A nanobody against a NIPSNAP domain-containing protein

The starting design is a 116-residue nanobody that lies across a helical face and an adjoining strand region of a NIPSNAP domain-containing protein from Actinomycetes. All structures and binding effects here are model predictions, and experiments might show something different.

Target: MIYELREYTVIPGRMPELVKRFNEYTLRLFKKHDIDCVFCTLTAIGENSHNELIYVVRFESSADRDEKWTTFVADPEWVEALELSEKAAGGPLVSSIRNRILSSAAFE

Starting nanobody: QLQLVESGGGLVQAGGSLRLSCTASGSTGTMGWFRQGPGKEREFVAVISRSGDSTYYVDSVKGRFTISRDNAKNTLYLQMNSLKSEDTAVYYCAASLYEYGPLQYWGKGTRVTVSS

Backbone model:
């Protein structure tokens, strides 16, 4: 099992549209493509509070990750969701994306 | 804003080959090719990771088309071999700034016509 942390820096004022896209498209399309979303949250307190969406997805391996992400980004439904949400907001929702690939360890 | 410009389309006989290119105005993450045939919706063709190590193709082009990239030139390629009339379409380059990020940038397309 590997985990991927993704951190979206949201353009000020566009968080409502990003949350809407997640609820109407992103989370459903994750399920369609067997991308296991462990949690999806907003940063309430800390660096970038109110302008950051954080989610974690889980994959069986690097090969599983690459296979599932490639089918997801290629999905015409996802391409349409991006176009619709950015049109509604007047531009991009996110100014940057950061990611980390995480492994498990035995914690006691 | 990132700009994408496709080239290499044209008229070719069935069984022939073409190589499409797409030059980006800056660095990109995931890139891909899509196509729209006459009277059809836009469909996925191929996608490639930032490093070039991971690729994925629609079944109808597997074994005939090869996606590749040259990051030093900010250029994406599609080598199309054994072309069929069904491959006739406008081919679009798409890109994200991020690995497996949203494909937010699109070229204007290059037309490929495969005659029998």
């Amino acid at each position: 099992m590997i985990y991927e942390l993704r951190e979206y820096t949201v353009i000020p004022g566009r968080m409502p549209e990003l949350v809407k896209r997640f609820n109407e498209y992103t989370l459903r399309l994750f399920k369609k493509h067997d991308i296991d979303c462990v949690f999806c949250t907003l940063t309430a307190i800390g660096e970038n509070s109110h302008n950051e969406l954080i989610y974690v997805v889980r994959f069986e391996s690097s090969a599983d990750r690459d296979e599932k992400w490639t089918t997801f980004v290629a999905d015409p439904e996802w391409v349409e969701a991006l176009e619709l949400s950015e049109k509604a907001a007047g531009g991009p929702l996110v100014s940057s994306i950061r990611n980390r690939i995480l492994s498990s360890a035995a914690f006691e | 804003q990132l700009q994408l410009v496709e080239s290499g389309g044209g008229l070719v006989q069935a069984g022939g080959s073409l190589r499409l290119s797409c030059t980006a105005s800056g660095s990109t993450g995931t890139m891909g090719w899509f196509r729209q045939g006459p009277g059809k919706e836009r469909e996925f063709v191929a996608v490639i990771s930032r490093s070039g190590d991971s690729t994925y193709y629609v079944d109808s082009v597997k074994g005939r088309f090869t996606i590749s990239r040259d990051n030093a030139k900010n250029t994406l390629y599609l080598q199309m071999n054994s072309l069929k009339s069904e491959d006739t379409a406008v081919y679009y380059c798409a890109a994200s700034l991020y690995e497996y990020g949203p494909l937010q940038y699109w070229g204007k397309g290059t037309r490929v016509t495969v005659s029998s």

Numbering runs sequentially along each chain, with no antibody scheme. In the binder's third variable loop, Y100 rests against target R65, D66, W69 and T70, and hydrogen bonds to D66 and, through its backbone, to target R6. Binder Y98 bonds to the backbone of target S95 and lies on S96 and I97. Binder E99 sits near the like charge of target D66, P102 contacts target L82 and I97, and Q104 bonds to target E86.

Elsewhere, binder F34 and W106 meet target V79, F44 meets target A74, and R42 forms a salt bridge with target E83. Binder V47 touches target T70, Y56 covers target T70 and T71, and S54 bonds to target D66. Each step edits the incumbent, the best design so far.

Step 1 changes V to S at position 47, Y to F at position 100 and L to W at position 103. The valine touches target T70, the tyrosine bonds to target D66, and the leucine grazes target V73 and L82. Predicted binding is reduced, and the start stays. The tryptophan gains packing and a bond to the backbone of target V73, but the phenylalanine loses the D66 bond and T70 contact, and binder Q104 leaves target E86. These losses probably outweigh the gains.

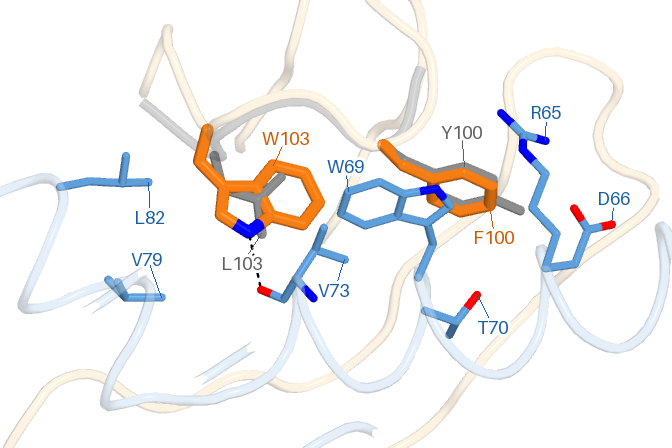
Y to F at position 100 and L to W at position 103, old side chains gray and new ones orange, with target D66, W69 and V73 in blue. Dashes in these pictures mark polar contacts in a single prediction; the discussion ignores those that don't recur across predictions.

Step 2 combines S to N at position 54, Y to D at position 100 and G to I at position 101. Serine and tyrosine both bond to target D66, while glycine skims target R6 and V73. The variant is far inferior by the score and is dropped. It has no reliable placement. An acid beside D66 and bulk in place of glycine are both plausible causes.

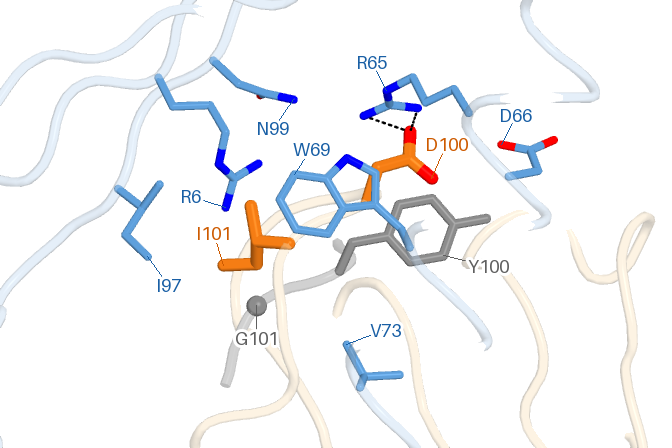
Y to D at position 100 and G to I at position 101, near target R6, D66 and V73.

Step 3 makes V to I at position 47 and Y to R at position 100, replacing two residues that touch target T70. The predicted effect is strongly negative, so neither is kept. The model cannot settle on a complex. Arginine might complement target D66, but it would also bring positive charge near target R6 and R65.

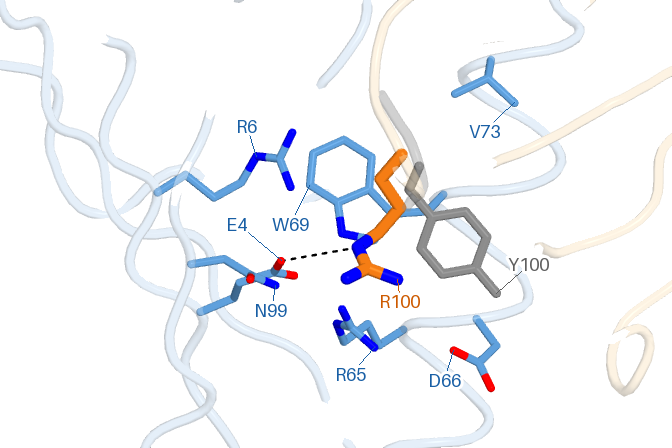
Y to R at position 100, with target R6, R65, D66 and W69.

Step 4 pairs Y to R at position 100 with L to T at position 103, where the tyrosine leans on target W69 and the leucine brushes target V73 and L82. This is expected to hurt greatly, and the incumbent stands. Placement is again uncertain, and suspicion falls on the arginine edit shared with step 3.

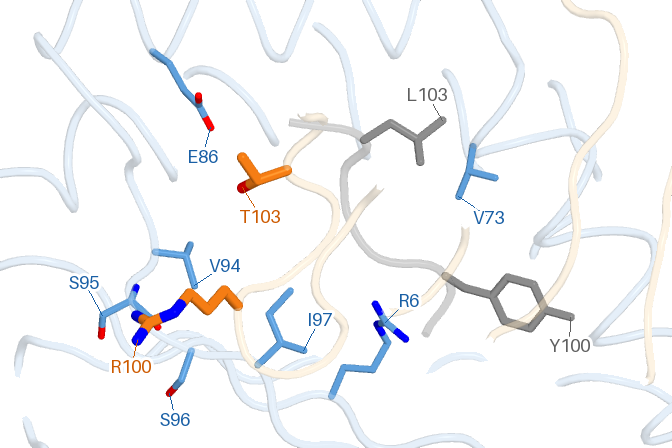
Y to R at position 100 and L to T at position 103, laid onto the earlier pose beside target R6, V73 and I97.

In step 5 the edits are Y to L at position 100, against target R65, D66, W69 and T70, and L to I at position 103, near target V73. Predicted binding is sharply reduced, and both are discarded. No dependable structure emerges. Leucine lacks tyrosine's flat ring and hydroxyl, so hydrophobicity alone may not serve this site.

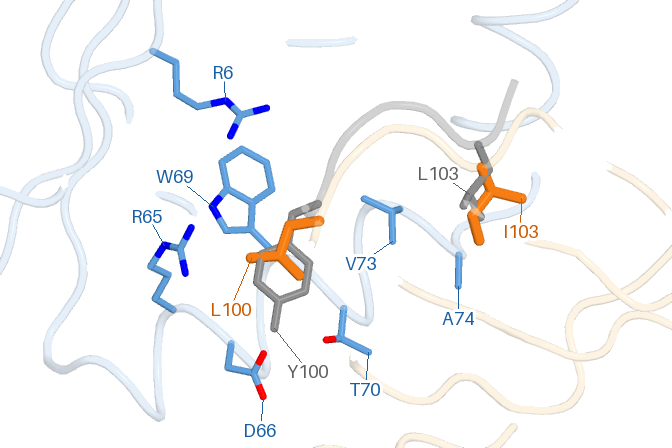
Y to L at position 100 and L to I at position 103, among target D66, W69 and V73.

Step 6 tries V to T at position 47, on target T70, and E to N at position 99, near target D66. The pair is predicted to diminish binding severely and is not retained. Removing a like charge might seem useful, but without a trustworthy pose the contacts cannot explain the result.

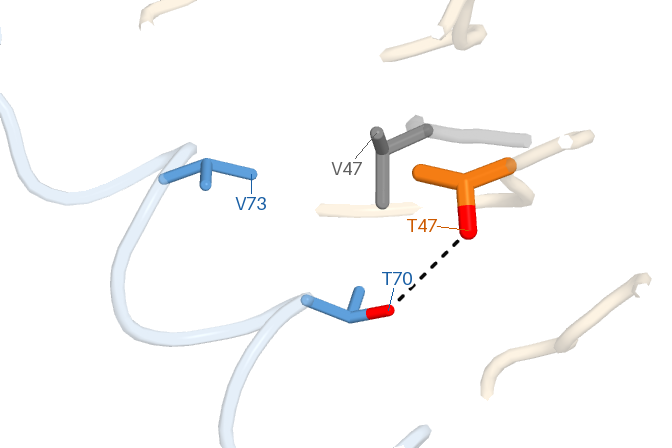
V to T at position 47, beside target T70 and V73.

Step 7 brings S to Y at position 54, Y to W at position 98 and L to Q at position 103. The old residues respectively bond to target D66, bond to the backbone of target S95, and graze target V73 and L82. The variant is superior by the score and becomes the incumbent. Binder Y54 rests on target D66 and W98 spreads over target S95, S96 and I97, both without the old hydrogen bonds, while Q103 bonds to the backbone of target V73. Broader aromatic surfaces may help, though no edit is isolated.

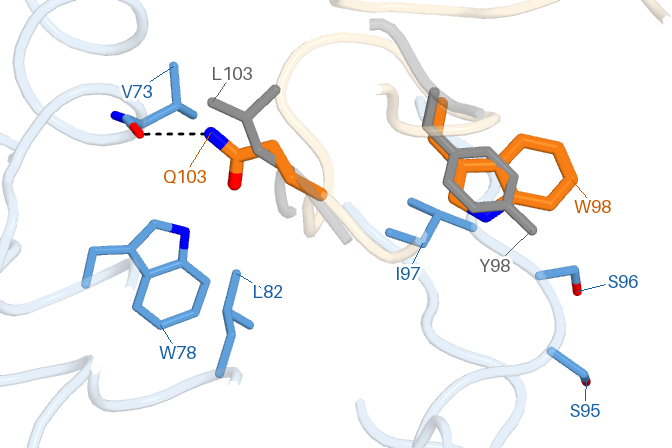
Y to W at position 98 and L to Q at position 103, with target V73, S95, S96 and I97.

Step 8 changes E to Y at position 99 and Q to S at position 104. In this incumbent the glutamate lies near target E4, forms a salt bridge with target R65 and bonds through its backbone to target R6. The glutamine touches target P92. The predicted effect is large and negative, and the edits are dropped. The binder is no longer placed with confidence, perhaps because a bulky neutral ring suits this charged patch poorly.

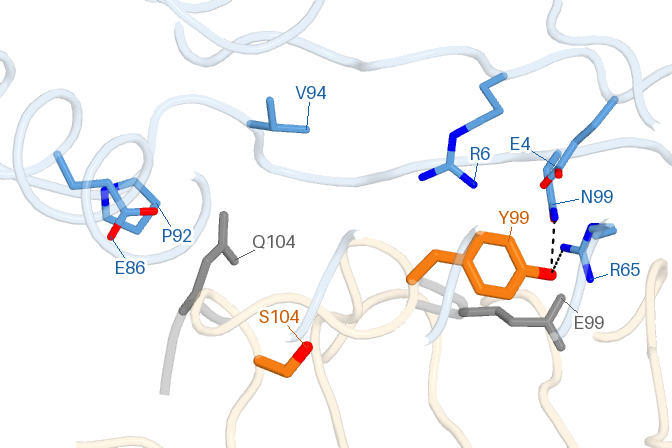
E to Y at position 99 and Q to S at position 104, near target R6, R65, E86 and P92.

Step 9 makes W to I at position 98 and Y to V at position 100, replacing the rings on target I97 and W69. It is much inferior by the score, leaving the incumbent in place. The geometry is unresolved, but short branched side chains probably cover less of both surfaces.

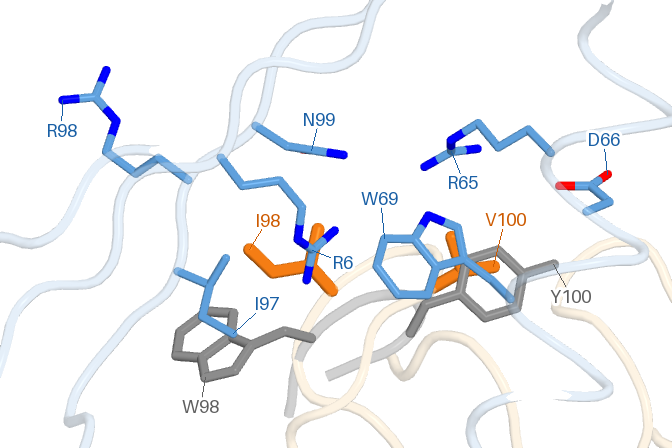
W to I at position 98 and Y to V at position 100, with target D66, W69 and I97.

Step 10 joins E to D at position 99, P to A at position 102 and Q to D at position 104, whose old residues meet target R65, L82 and P92 respectively. The set is expected to hurt badly and is left behind. There is no credible pose to inspect. Losing proline could loosen the loop, and the acid at 104 could repel target E86.

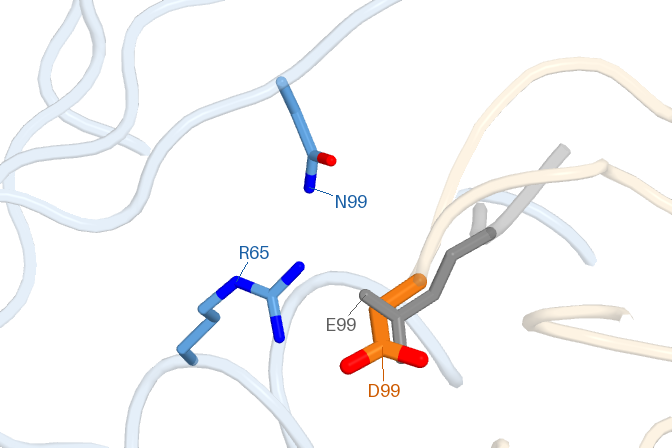
E to D at position 99, beside target R65 and N99.

Step 11 takes Y to S at position 54, on target D66, and E to D at position 99, paired with target R65. Predicted binding is reduced, so the incumbent holds. Serine still touches D66 and aspartate keeps the salt bridge and backbone bond, while binder W106 loses target V79. The contacts at the edited sites do not explain the decline.

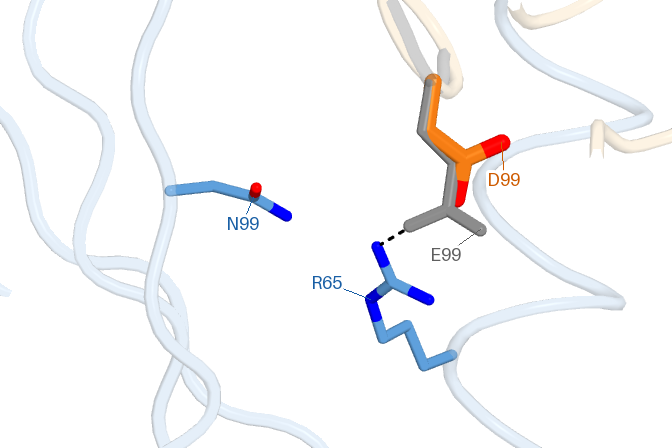
Target R65 and N99 around the binder's E to D edit at position 99.

Step 12 applies W to Y at position 98 and G to T at position 101. The tryptophan covers target S95 through I97, and the glycine lightly meets target R6, V73 and I97. Together they are predicted to diminish binding greatly, and neither stays. No firm placement results. Since the start accommodates tyrosine at 98, crowding or backbone strain at 101 is the likelier cause.

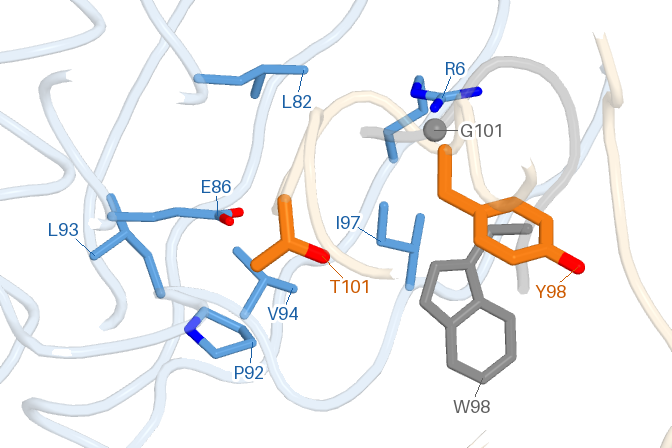
W to Y at position 98 and G to T at position 101, laid onto the earlier pose near target R6, V94 and I97.

Step 13 introduces Y to K at position 54, W to T at position 98 and G to V at position 101, at sites facing target D66, S96 and R6 respectively. The variant is far inferior by the score and is set aside. Its contacts cannot be read reliably. Losing two rings could matter, as could branching at 101.

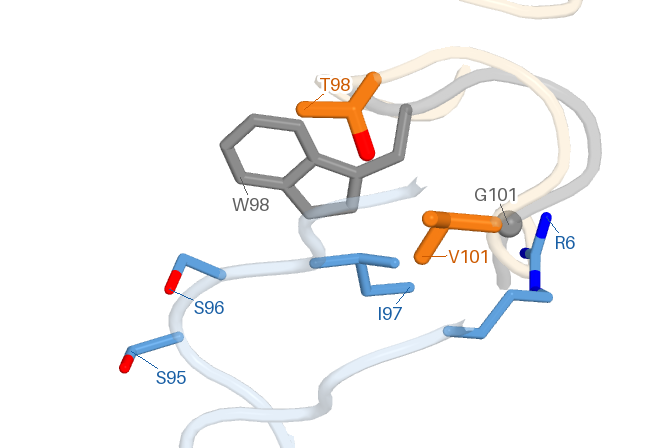
W to T at position 98 and G to V at position 101, laid onto the earlier pose with target R6, S95, S96 and I97.

Step 14 makes D to S at position 53 and Q to L at position 103. The aspartate has no stable target contact, and the glutamine bonds to the backbone of target V73. Predicted binding is improved, and both edits carry forward. Binder S53 bonds to target D66, and L103 lies against target V73 and A74. The binder shifts, bringing its T30 onto target V73 while its F34 leaves target V79 and its Y54 leaves D66. Removing an acid near D66 may help, but the second edit and the shift blur the cause.

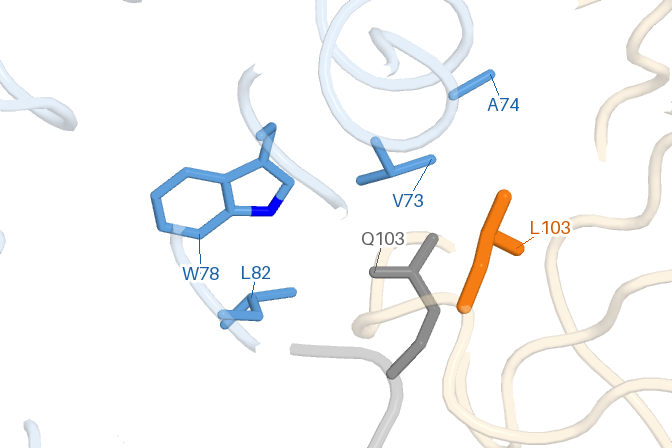
Q to L at position 103, with target V73, A74, W78 and L82.

Step 15 changes S to N at position 49, which skims target D66 and T70, and Q to S at position 104, which now bonds to target E86. The edits are predicted to boost binding and give a new incumbent. Binder S104 keeps the E86 bond, while N49 hardly reaches target D66. Binder F34, Y54 and W98 regain target V79, D66 and S96 respectively, and the T30 contact goes. A shorter bonding partner for E86 may let the loop seat better, though the asparagine could contribute.

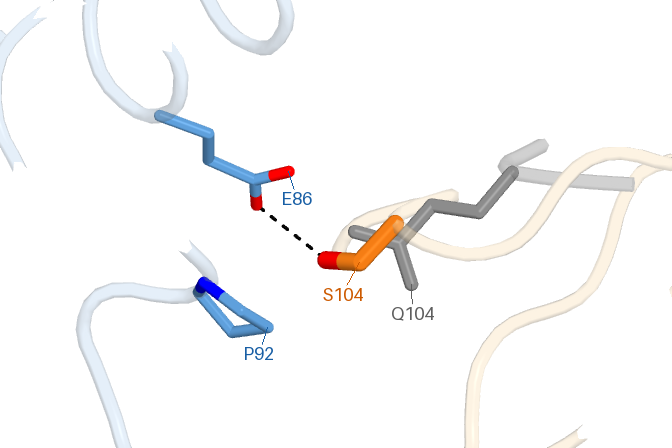
Q to S at position 104, beside target E86 and P92.

Step 16 combines N to S at position 49, W to K at position 98 and Y to T at position 100. The asparagine grazes target D66, the tryptophan spans target V94 through I97, and the tyrosine bonds to D66. The predicted effect is negative, and the incumbent remains. In a shifted pose, serine meets target T70, lysine scarcely reaches I97, and threonine bonds to target R6 and touches W69. The bonds from 100 to D66 and from 104 to target E86 disappear. Reduced aromatic coverage probably contributes.

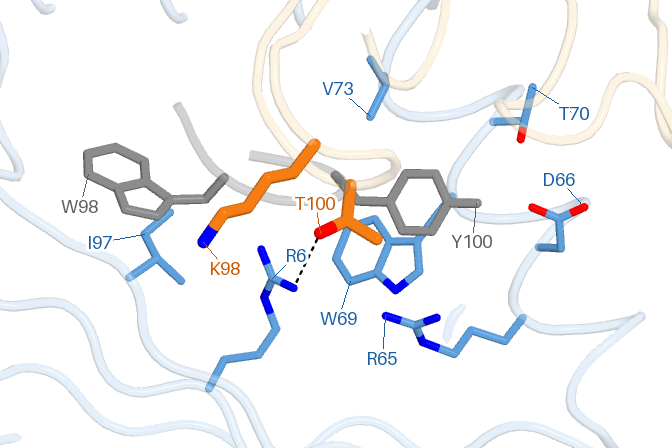
W to K at position 98 and Y to T at position 100, among target R6, D66, W69 and I97.

Step 17 makes P to I at position 102, on target L82, and L to I at position 103, now only brushing target V73 and L82. Predicted binding is greatly reduced, and both are dropped. Binder I102 adds contact with target V94 and I97, but E99 loses its backbone bond to target R6 and Y100 leaves target T70. Proline may hold a loop shape that matters more than extra packing.

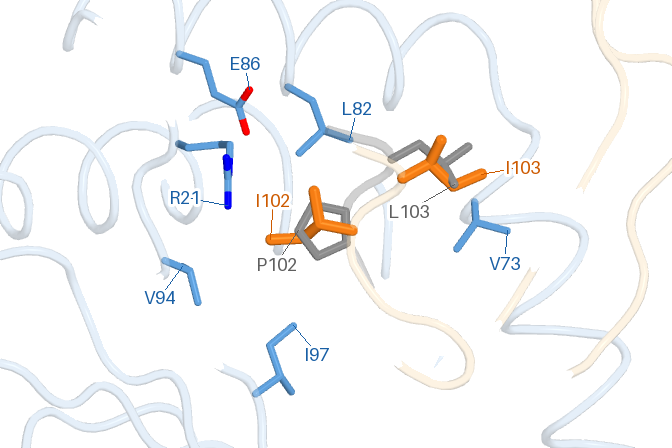
P to I at position 102 and L to I at position 103, with target V73, L82, V94 and I97.

Step 18 tries E to D at position 99, whose backbone bonds to target R6, and S to D at position 104, which bonds to target E86. The pair is expected to hurt and is not adopted. Binder D99 keeps the backbone bond and gains a salt bridge with target R65 and a bond to target N99, but sits near target E4. Binder D104 trades its hydrogen bond for a like-charge approach to E86. Repulsion probably outweighs the new bonds.

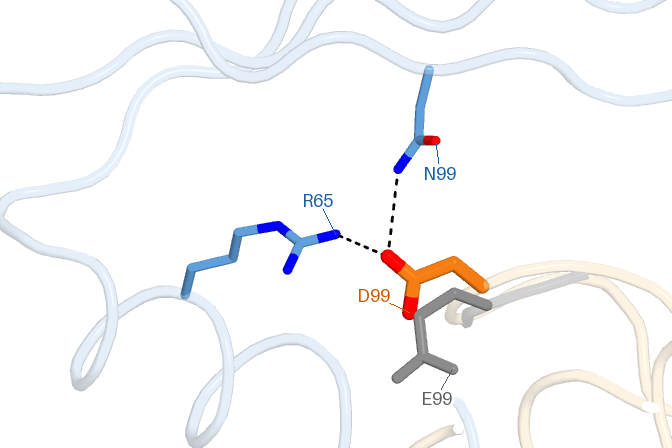
E to D at position 99, shown with target R65 and N99.

The best design is the one from step 15, which is far superior to the start by the score. It carries S to N at position 49, D to S at position 53, S to Y at position 54, Y to W at position 98 and Q to S at position 104, and its interface is predicted with confidence.

Final nanobody: QLQLVESGGGLVQAGGSLRLSCTASGSTGTMGWFRQGPGKEREFVAVINRSGSYTYYVDSVKGRFTISRDNAKNTLYLQMNSLKSEDTAVYYCAASLWEYGPLSYWGKGTRVTVSS

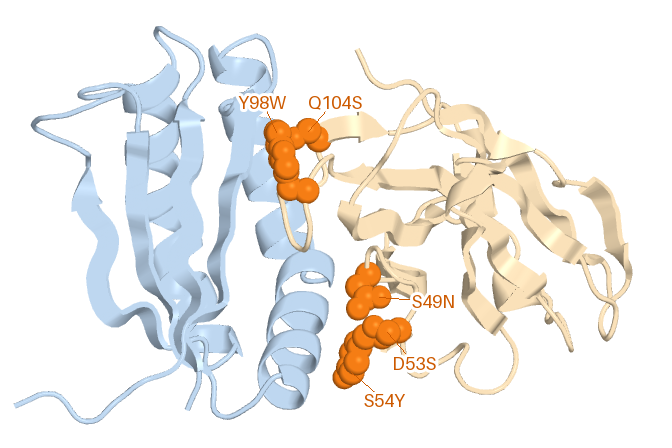
The final complex, with the target pale blue, the binder pale orange and side chains that differ from the start as orange spheres.

The predictions favor a binder whose third loop presents two aromatic residues: tryptophan at 98 along target V94 through I97, and tyrosine at 100 against target R65, D66, W69 and T70, with hydrogen bonds to D66 and R6. Around them they favor glutamate at 99, glycine at 101, proline at 102 on target L82, and a neutral hydrogen-bonding residue such as serine at 104 facing target E86. Position 103 accepts leucine or glutamine.

On the helical face, the favored design lays Y54 over target D66, E67 and T70, with neutral residues at 49 and 53. It retains V47 on target T70, Y56 and F44 around target A74, F34 and W106 on target V79, and R42 paired with target E83, although of these only 47 is varied. The predictions argue against an acid at 104, bulk at 101, nonaromatic residues at 98, and replacing E99, Y100 or P102. Because every step combines edits, each of these preferences is an inference from the pattern across variants.